Designing a nanobody against carbon monoxide dehydrogenase subunit G

Our target is carbon monoxide dehydrogenase subunit G from Pseudonocardiaceae, or possibly one domain of it: MITLTGRFDTPADAAALLALHGGPEALAAVPTLRGVRRDASGGIRAAFSPRGTFVPMPFALTVSVERASATGAQLAVRATRGQTAVDVQLRLGFEPSTSGTTVSWAADVSVRGTGATVGQRVVRDLVYAAIDEILRDTAAVA

Our starting binder is a nanobody of 113 residues: QVQLQESGGGLVQAGGSLRLSCAASGNTSGIGDMGWYRQAPGKEREFVAAISWDGLTAYADSVKGRFTISRDNAKNTVYLQMNSLKPEDTAVYYCASGYRPYWGQGTQVTVSS

Predicted structure:
Amino acid sequence: MITLTGRFDTPADAAALLALHGGPEALAAVPTLRGVRRDASGGIRAAFSPRGTFVPMPFALTVSVERASATGAQLAVRATRGQTAVDVQLRLGFEPSTSGTTVSWAADVSVRGTGATVGQRVVRDLVYAAIDEILRDTAAVA
Amino acid sequence: QVQLQESGGGLVQAGGSLRLSCAASGNTSGIGDMGWYRQAPGKEREFVAAISWDGLTAYADSVKGRFTISRDNAKNTVYLQMNSLKPEDTAVYYCASGYRPYWGQGTQVTVSS
């Protein structure tokens, strides 16, 4: 299990970030996501292709909101491709700033399946970039 | 750092076969997915074939059925078996590895009619 962290600033305020509903409309605007839809359990499903990827083999994503408040959220994310599964427990924090909101995030990442030990560094870098880019893209539409 | 060395290129008659190899060295924990791109003179680099770390494969439509990608993870090497070669396959073939990939120096494949 690997812990990753990041942060960025956005002009959106915290209420606008929460009002995105975790819904398919906001995520559908993210260039690395395709086929974004809500499933029967209330979670979100999508196909994820990392930005800059040289391979046309997307991951299947499932996203569930476990907790949400004015100051943050906790999400469970699962990404699968072939026999590889990546589980992410993502925690978001929203702190007001003079020009909007500072978004902080922390992710506990577990990788399972055949070949997980091969390419661990690639998976770490991919997950970091994916989280950072998706969160920034989502915040931009708020 | 990962370094990629392509080999196996050369001159071949149309209808012939070549087998390209790409050996990775250095910090091989960063290898991940591997694949091949090619670039003909005056054209953009184009996708040819890729193989994921867990063995999924993908091919460009122009090579499907003629090319086969495989990998040997113990040797950190990817192979491209190219059969039924056409003059249109003439290009420098580049190996790539990783998410934001490292690139090899390329190996020339020339298919004469």
């Amino acid at each position: 299990m690997i812990t990753l962290t990041g942060r960025f600033d956005t002009p959106a305020d915290a209420a606008a970030l929460l009002a995105l509903h975790g819904g398919p409309e906001a995520l559908a605007a993210v260039p690395t996501l395709r086929g974004v839809r809500r499933d029967a359990s209330g979670g979100i499903r999508a196909a994820f292709s990392p930005r800059g990827t040289f391979v046309p083999m997307p991951f299947a994503l499932t996203v569930s909101v476990e907790r949400a408040s004015a100051t943050g959220a906790q999400l469970a994310v699962r990404a699968t491709r072939g026999q590889t599964a990546v589980d992410v427990q993502l925690r978001l924090g929203f702190e007001p700033s003079t020009s909007g909101t500072t978004v902080s995030w922390a992710a506990d990442v577990s990788v399972r399946g055949t070949g997980a030990t091969v390419g661990q560094r690639v998976v770490r870098d991919l997950v970091y970039a994916a989280i950072d880019e998706i969160l920034r893209d989502t915040a931009a539409v708020a | 750092q990962v370094q990629l060395q392509e080999s196996g290129g050369g001159l071949v008659q149309a209808g012939g076969s070549l087998r390209l190899s790409c050996a990775a060295s250095g910090n091989t924990s960063g290898i991940g997915d591997m694949g091949w791109y090619r670039q003909a003179p005056g054209k953009e680099r184009e996708f040819v074939a890729a193989i994921s770390w867990d063995g999924l494969t993908a091919y460009a439509d122009s090579v499907k059925g003629r090319f086969t990608i495989s990998r040997d993870n113990a040797k950190n090497t990817v192979y491209l078996q190219m059969n039924s070669l056409k003059p249109e396959d003439t290009a420098v073939y580049y190996c790539a590895s990783g998410y934001r990939p490292y690139w090899g120096q390329g190996t020339q494949v020339t298919v004469s009619s």

The site centres on a target loop running from Arg51 to Met57, with Arg81, Thr84 and a helix carrying Leu126 and Glu133 nearby. At the outset, the nanobody's framework residue Tyr37 holds target Phe54, its Asp33 forms a salt bridge with target Arg81, and its second binding loop, CDR2, covers target Met57. Numbering is sequential along each chain and follows no antibody scheme.

All the structures and outcomes here come from a structural model, so they are plausible predictions that no experiment has checked. Each round makes one substitution in the parent sequence, the best design up to that point.

1. We begin in CDR3, with leucine in place of Gly98. Predicted affinity is about the same, so we keep glycine. Where glycine grazes target Phe54, leucine brushes Arg51, Gly52, Thr53 and Val55. Binder Arg100 gains a salt bridge to target Asp125 while binder Ala96 loses target Phe54, and these changes may cancel.

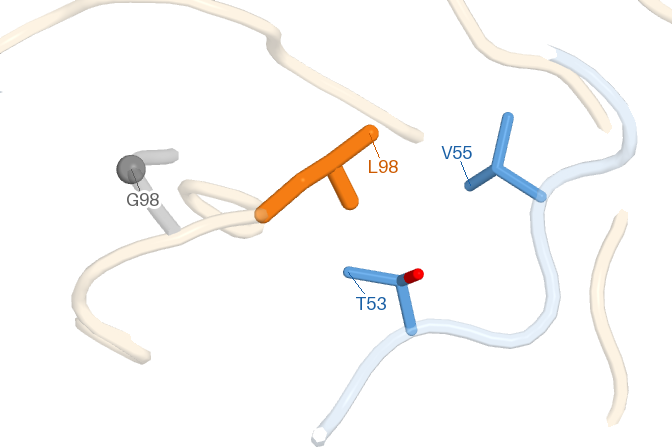
Leucine (orange) in place of Gly98 (gray), near target Thr53 and Val55 (blue), with the old binder laid onto the new pose. Throughout, dashed lines are the polar contacts of just the one model drawn; some don't hold up in repeat predictions, and the text doesn't count them.

2. Next door, we try threonine in place of Ser97. Predicted affinity is much higher, and this becomes the parent sequence. Serine only skims target Phe54, and threonine has no lasting contact at all. However, binder Tyr99 now rests against target Gly52, binder Arg100 makes a backbone hydrogen bond to that glycine, and binder Asp33 reaches target Met57. The branched threonine may act indirectly, by shaping CDR3.

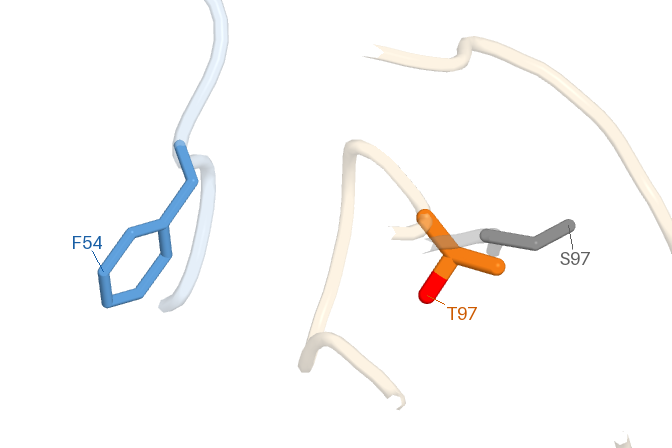
Threonine in place of Ser97, shown with target Phe54.

3. Now comes aspartate in place of Gly98. The calculation strongly disfavors it. In the parent sequence, glycine pairs backbone to backbone with target Phe54. Aspartate instead presses against target Thr53 and Phe54, and the newly acquired contacts with target Gly52 disappear. Since leucine is tolerated in the first round, disturbed backbone pairing seems a likelier cause than size alone.

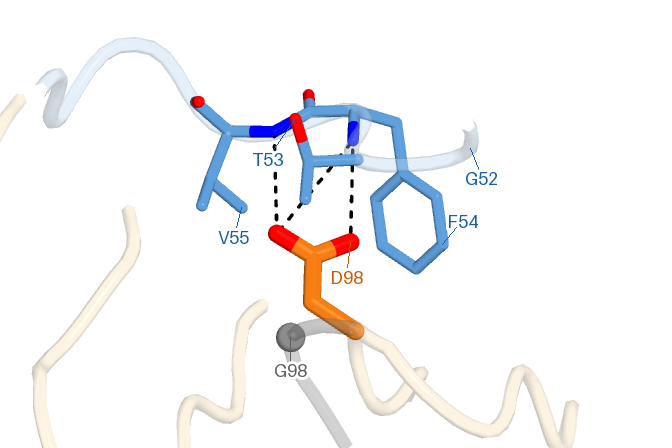
Aspartate in place of Gly98, beside target residues Gly52 to Val55.

4. Moving to CDR2, we put asparagine in place of Leu56. This is expected to be a weaker binder, so leucine stays. Leucine lies against target Met57 and Arg81, whereas asparagine makes only glancing contact with them and with Gly82. A short polar amide is probably a poor match for methionine and the hydrocarbon stem of arginine.

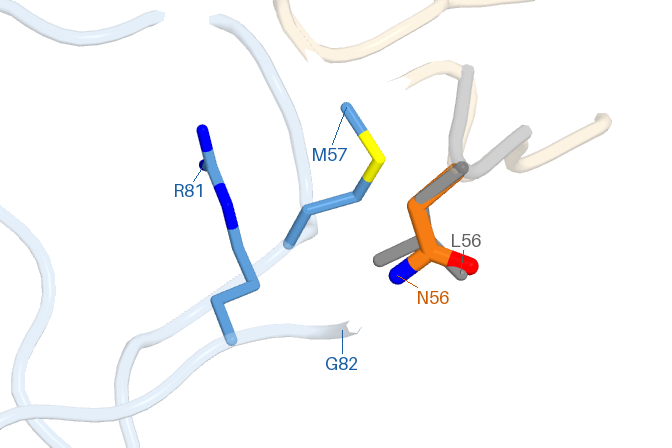
Asparagine in place of Leu56, with target Met57, Arg81 and Gly82.

5. In CDR1, the substitution is leucine in place of Asp33. It is predicted to be very harmful and is dropped. Aspartate touches target Val55 and Met57 and pairs with the charge of Arg81. With leucine, the model finds no reliable placement for the nanobody, so we have no new contacts to read. The position may need a small polar side chain.

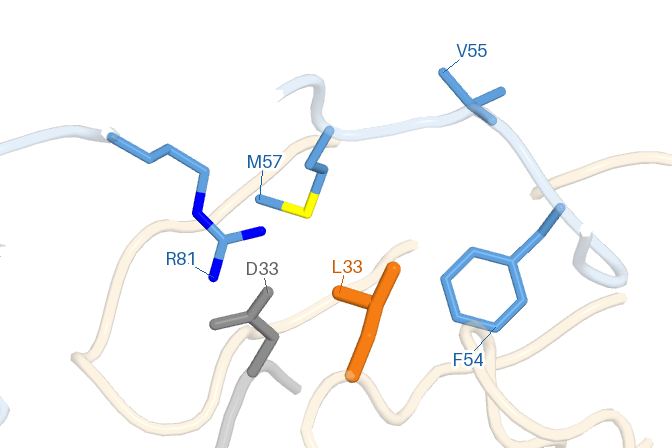
Leucine in place of Asp33, with target Phe54, Val55, Met57 and Arg81.

6. One residue earlier, we try glutamate in place of Gly32. Predicted affinity is much lower, and the parent sequence stands. Glycine has no persistent partner on the target, yet the variant's binding geometry becomes uncertain. The contacts do not explain this result.

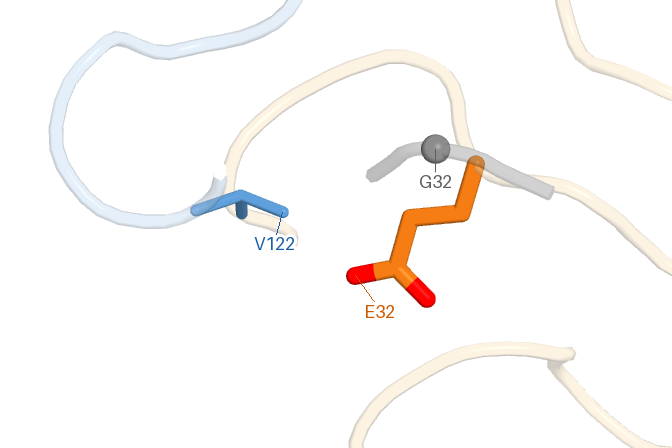
Glutamate in place of Gly32, shown with target Val122.

7. Back in CDR2, we have tyrosine in place of Ser52. The calculation favors it, and we carry it forward. Serine contacts only target Met57; tyrosine keeps that contact, adds Phe54 and hydrogen-bonds to the backbone of Val55. The nanobody also shifts. Its Asp33 and Phe47 now meet target Phe54, and its Tyr37 bonds to the backbone of target Thr53. Notice that binder Asp33 gives up its earlier contacts, including the salt bridge. A fuller grip on the target loop, through both ring and hydroxyl, apparently outweighs that loss.

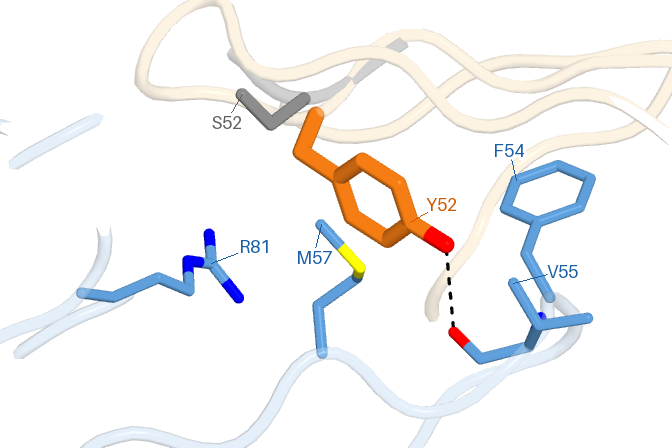
Tyrosine in place of Ser52, among target Phe54, Val55, Met57 and Arg81, with the old binder laid onto the new pose.

8. This round puts aspartate in place of Gly32. It is predicted to be harmless but brings no gain, so it is not kept. Glycine now lightly touches target Val118, Val122 and Leu126, while aspartate finds no steady partner. Elsewhere, binder Tyr99 gains target Asp125, and binder Trp53 trades target Phe59 and Val111 for Gly115. The contrast with glutamate could reflect either the shorter side chain or the changed parent sequence.

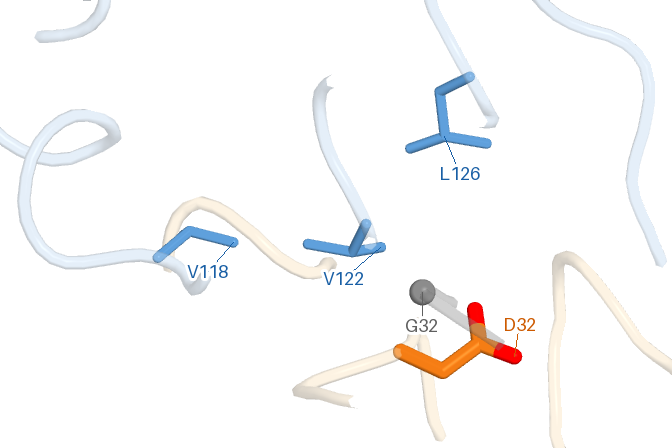
Aspartate in place of Gly32, with target Val118, Val122 and Leu126.

9. Still in CDR1, consider tyrosine in place of Ser29. Predicted affinity hardly moves, and serine remains. Serine skirts target Arg121, Val122 and Asp125, and tyrosine is just as loosely engaged with Asp125 and Leu126. The ring seems to find little to bury itself against.

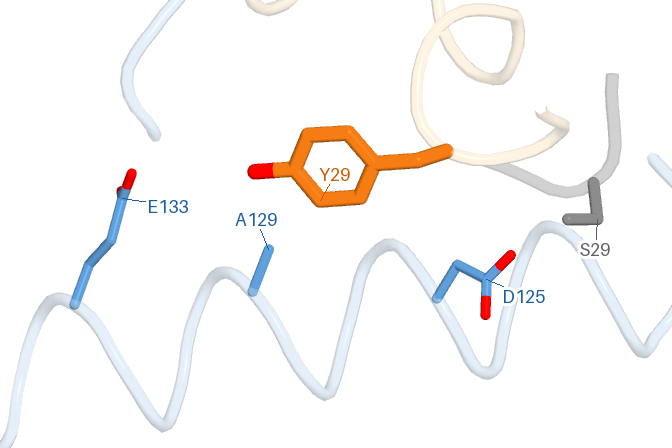
Tyrosine in place of Ser29, near target Asp125, Ala129 and Glu133, with the old binder laid onto the new pose.

10. We turn to CDR2 for asparagine in place of Asp54. We expect a far weaker binder and set it aside. Aspartate forms a salt bridge with target Arg81, touches and hydrogen-bonds to Thr84, and pairs its backbone with that of Ala116. The variant cannot be placed with confidence. Because asparagine is nearly the same size but neutral, the charge probably matters.

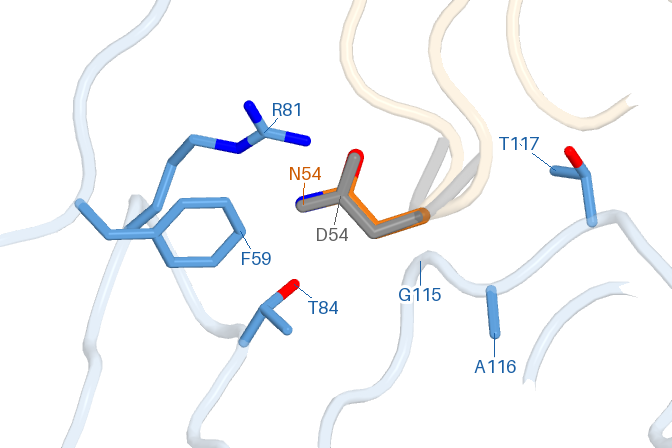
Asparagine in place of Asp54, laid onto the earlier pose near target Arg81, Thr84 and Ala116.

11. At the same position, we try tyrosine in place of Asp54. This too is strongly disfavored by the calculation, and no dependable complex emerges. Tyrosine can form hydrogen bonds, but it is bulky and presumably cannot replace a carboxylate that serves both Arg81 and Thr84 of the target.

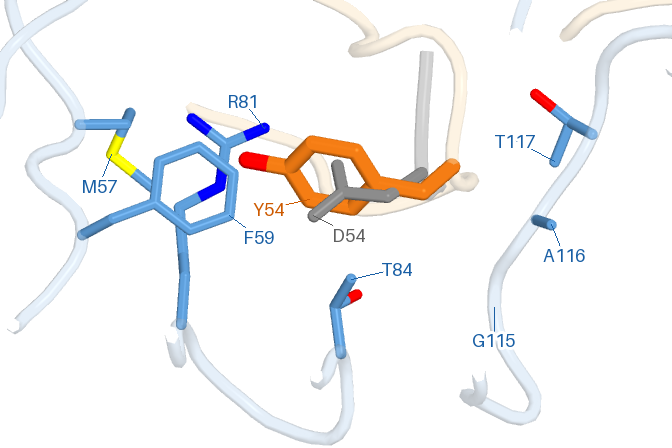
Tyrosine in place of Asp54, laid onto the earlier pose near target Met57, Phe59, Arg81 and Thr84.

12. Over in CDR3, we put isoleucine in place of Pro101. The calculation has no real preference, so proline is retained. Both side chains lean on target Thr53, which suggests that either nonpolar shape will do. Binder Trp53 picks up target Val118, while binder Gly98 loses its backbone pairing with target Thr53.

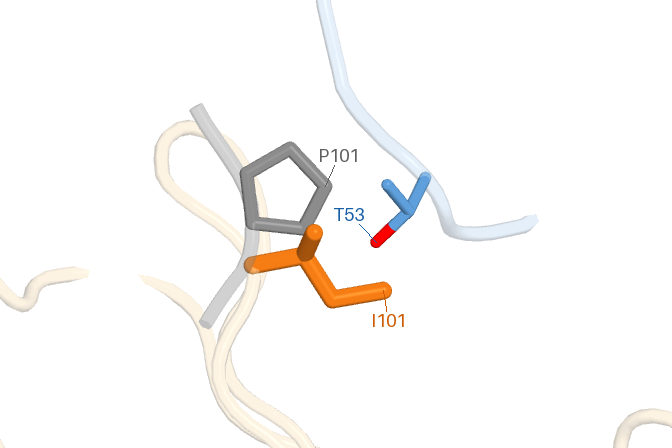
Isoleucine in place of Pro101, beside target Thr53.

13. Our next substitution is isoleucine in place of Gly98. Predicted affinity falls sharply, and glycine stays. Glycine hydrogen-bonds through its backbone to target Thr53, whereas isoleucine sits against target Pro50 and Val55. The changes spread: binder Tyr37 switches its hydrogen bond from target Thr53 to Phe54, and binder Asp33 loses that phenylalanine. Branching close to the backbone may upset the fit, although the tolerated leucine belongs to a different parent sequence and is an imperfect comparison.

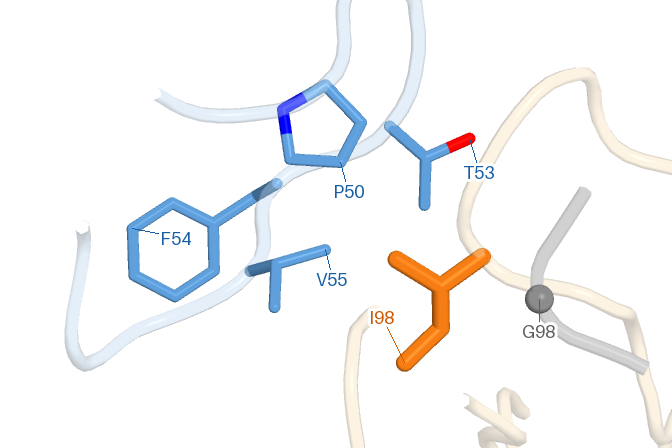
Isoleucine in place of Gly98, with target Pro50, Thr53, Phe54 and Val55.

14. In CDR2, we now have isoleucine in place of Asp54. The substitution is predicted to be very harmful and is discarded. Isoleucine offers neither a charge for target Arg81 nor a side-chain hydrogen bond for Thr84, and the nanobody's position is again unresolved. Amide, aromatic and aliphatic replacements fare alike, pointing to the missing carboxylate as the likely cause.

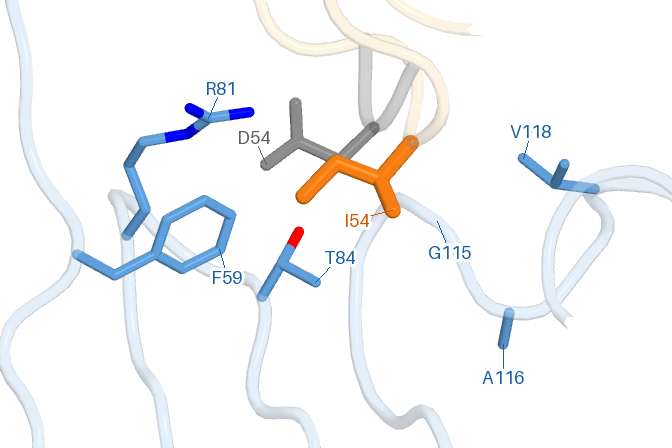
Isoleucine in place of Asp54, with target Phe59, Arg81, Thr84 and Val118.

15. Returning to CDR3, we try arginine in place of Tyr99. Predicted affinity is higher, and arginine joins the parent sequence. Tyrosine by now only grazes target Arg51 and Thr53. Arginine reaches Glu133 on the target helix and forms a salt bridge, which plausibly more than repays the lost contact between binder Arg71 and target Val118.

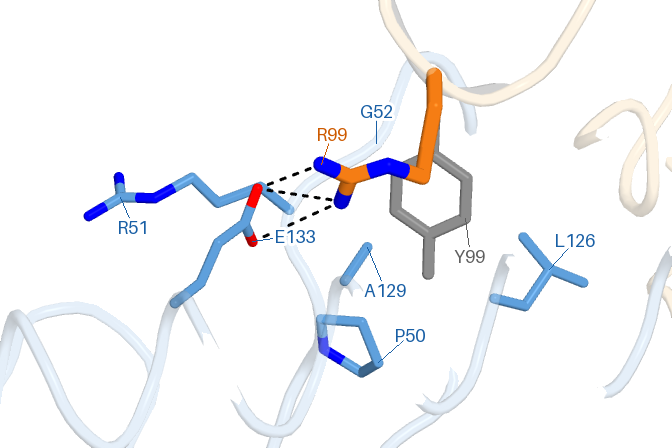
Arginine in place of Tyr99, with target Arg51, Leu126, Ala129 and Glu133.

16. In CDR1, we put phenylalanine in place of Asp33. The result is expected to be a much weaker binder, so aspartate remains. Aspartate rests against target Phe54, but an aromatic neighbour for that ring yields no trustworthy pose. This parent sequence already lacks the salt bridge from Asp33, so poor tolerance of nonpolar bulk seems the better explanation for both leucine and phenylalanine.

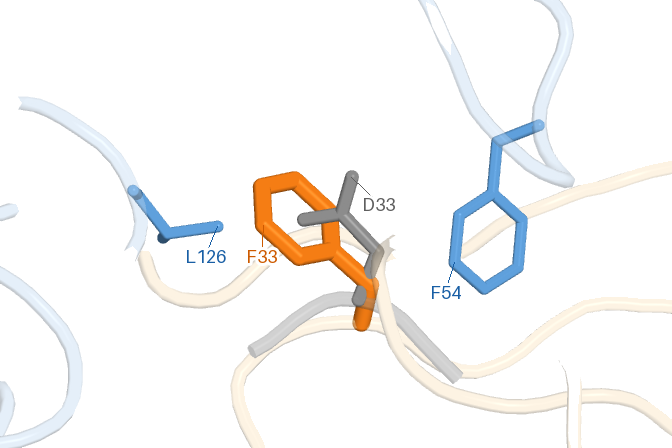
Phenylalanine in place of Asp33, with target Phe54 and Leu126.

The best design overall carries Tyr52, Thr97 and Arg99, and its predicted affinity is much higher than that of the starting nanobody: QVQLQESGGGLVQAGGSLRLSCAASGNTSGIGDMGWYRQAPGKEREFVAAIYWDGLTAYADSVKGRFTISRDNAKNTVYLQMNSLKPEDTAVYYCATGRRPYWGQGTQVTVSS

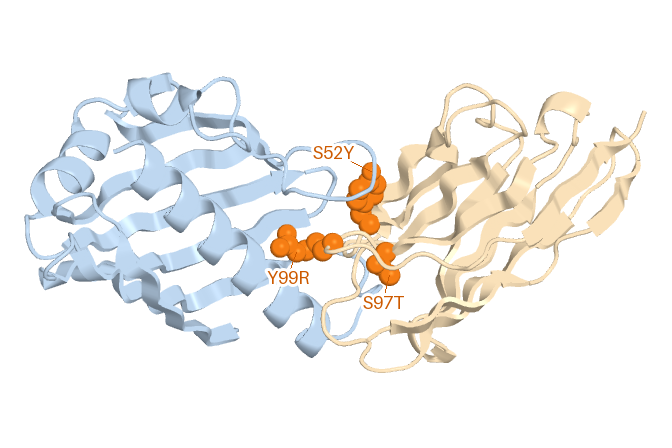
The whole final complex, with the target pale blue, the binder pale orange and the side chains that differ from the start as orange spheres.

So what does this target want from a binder? In the confidently modelled final complex, target Phe54 is surrounded by binder Asp33, Tyr37, Phe47, Ala50, Tyr52 and Ala96, while the CDR3 backbone hydrogen-bonds to target Thr53. Binder Trp53, which is never varied, covers a nonpolar patch of target Phe59, Val111, Val123 and Leu126.

Along the target loop, the predictions favor a hydrogen-bonding aromatic at binder position 52, a nonpolar side chain at 56, threonine at 97 and keeping glycine at 98. They also favor matched charges, with binder Asp54 facing target Arg81 and binder Arg99 facing target Glu133. They argue against removing the carboxylate at binder position 54, large nonpolar residues at 33, asparagine at 56, glutamate at 32, and aspartate or isoleucine at 98.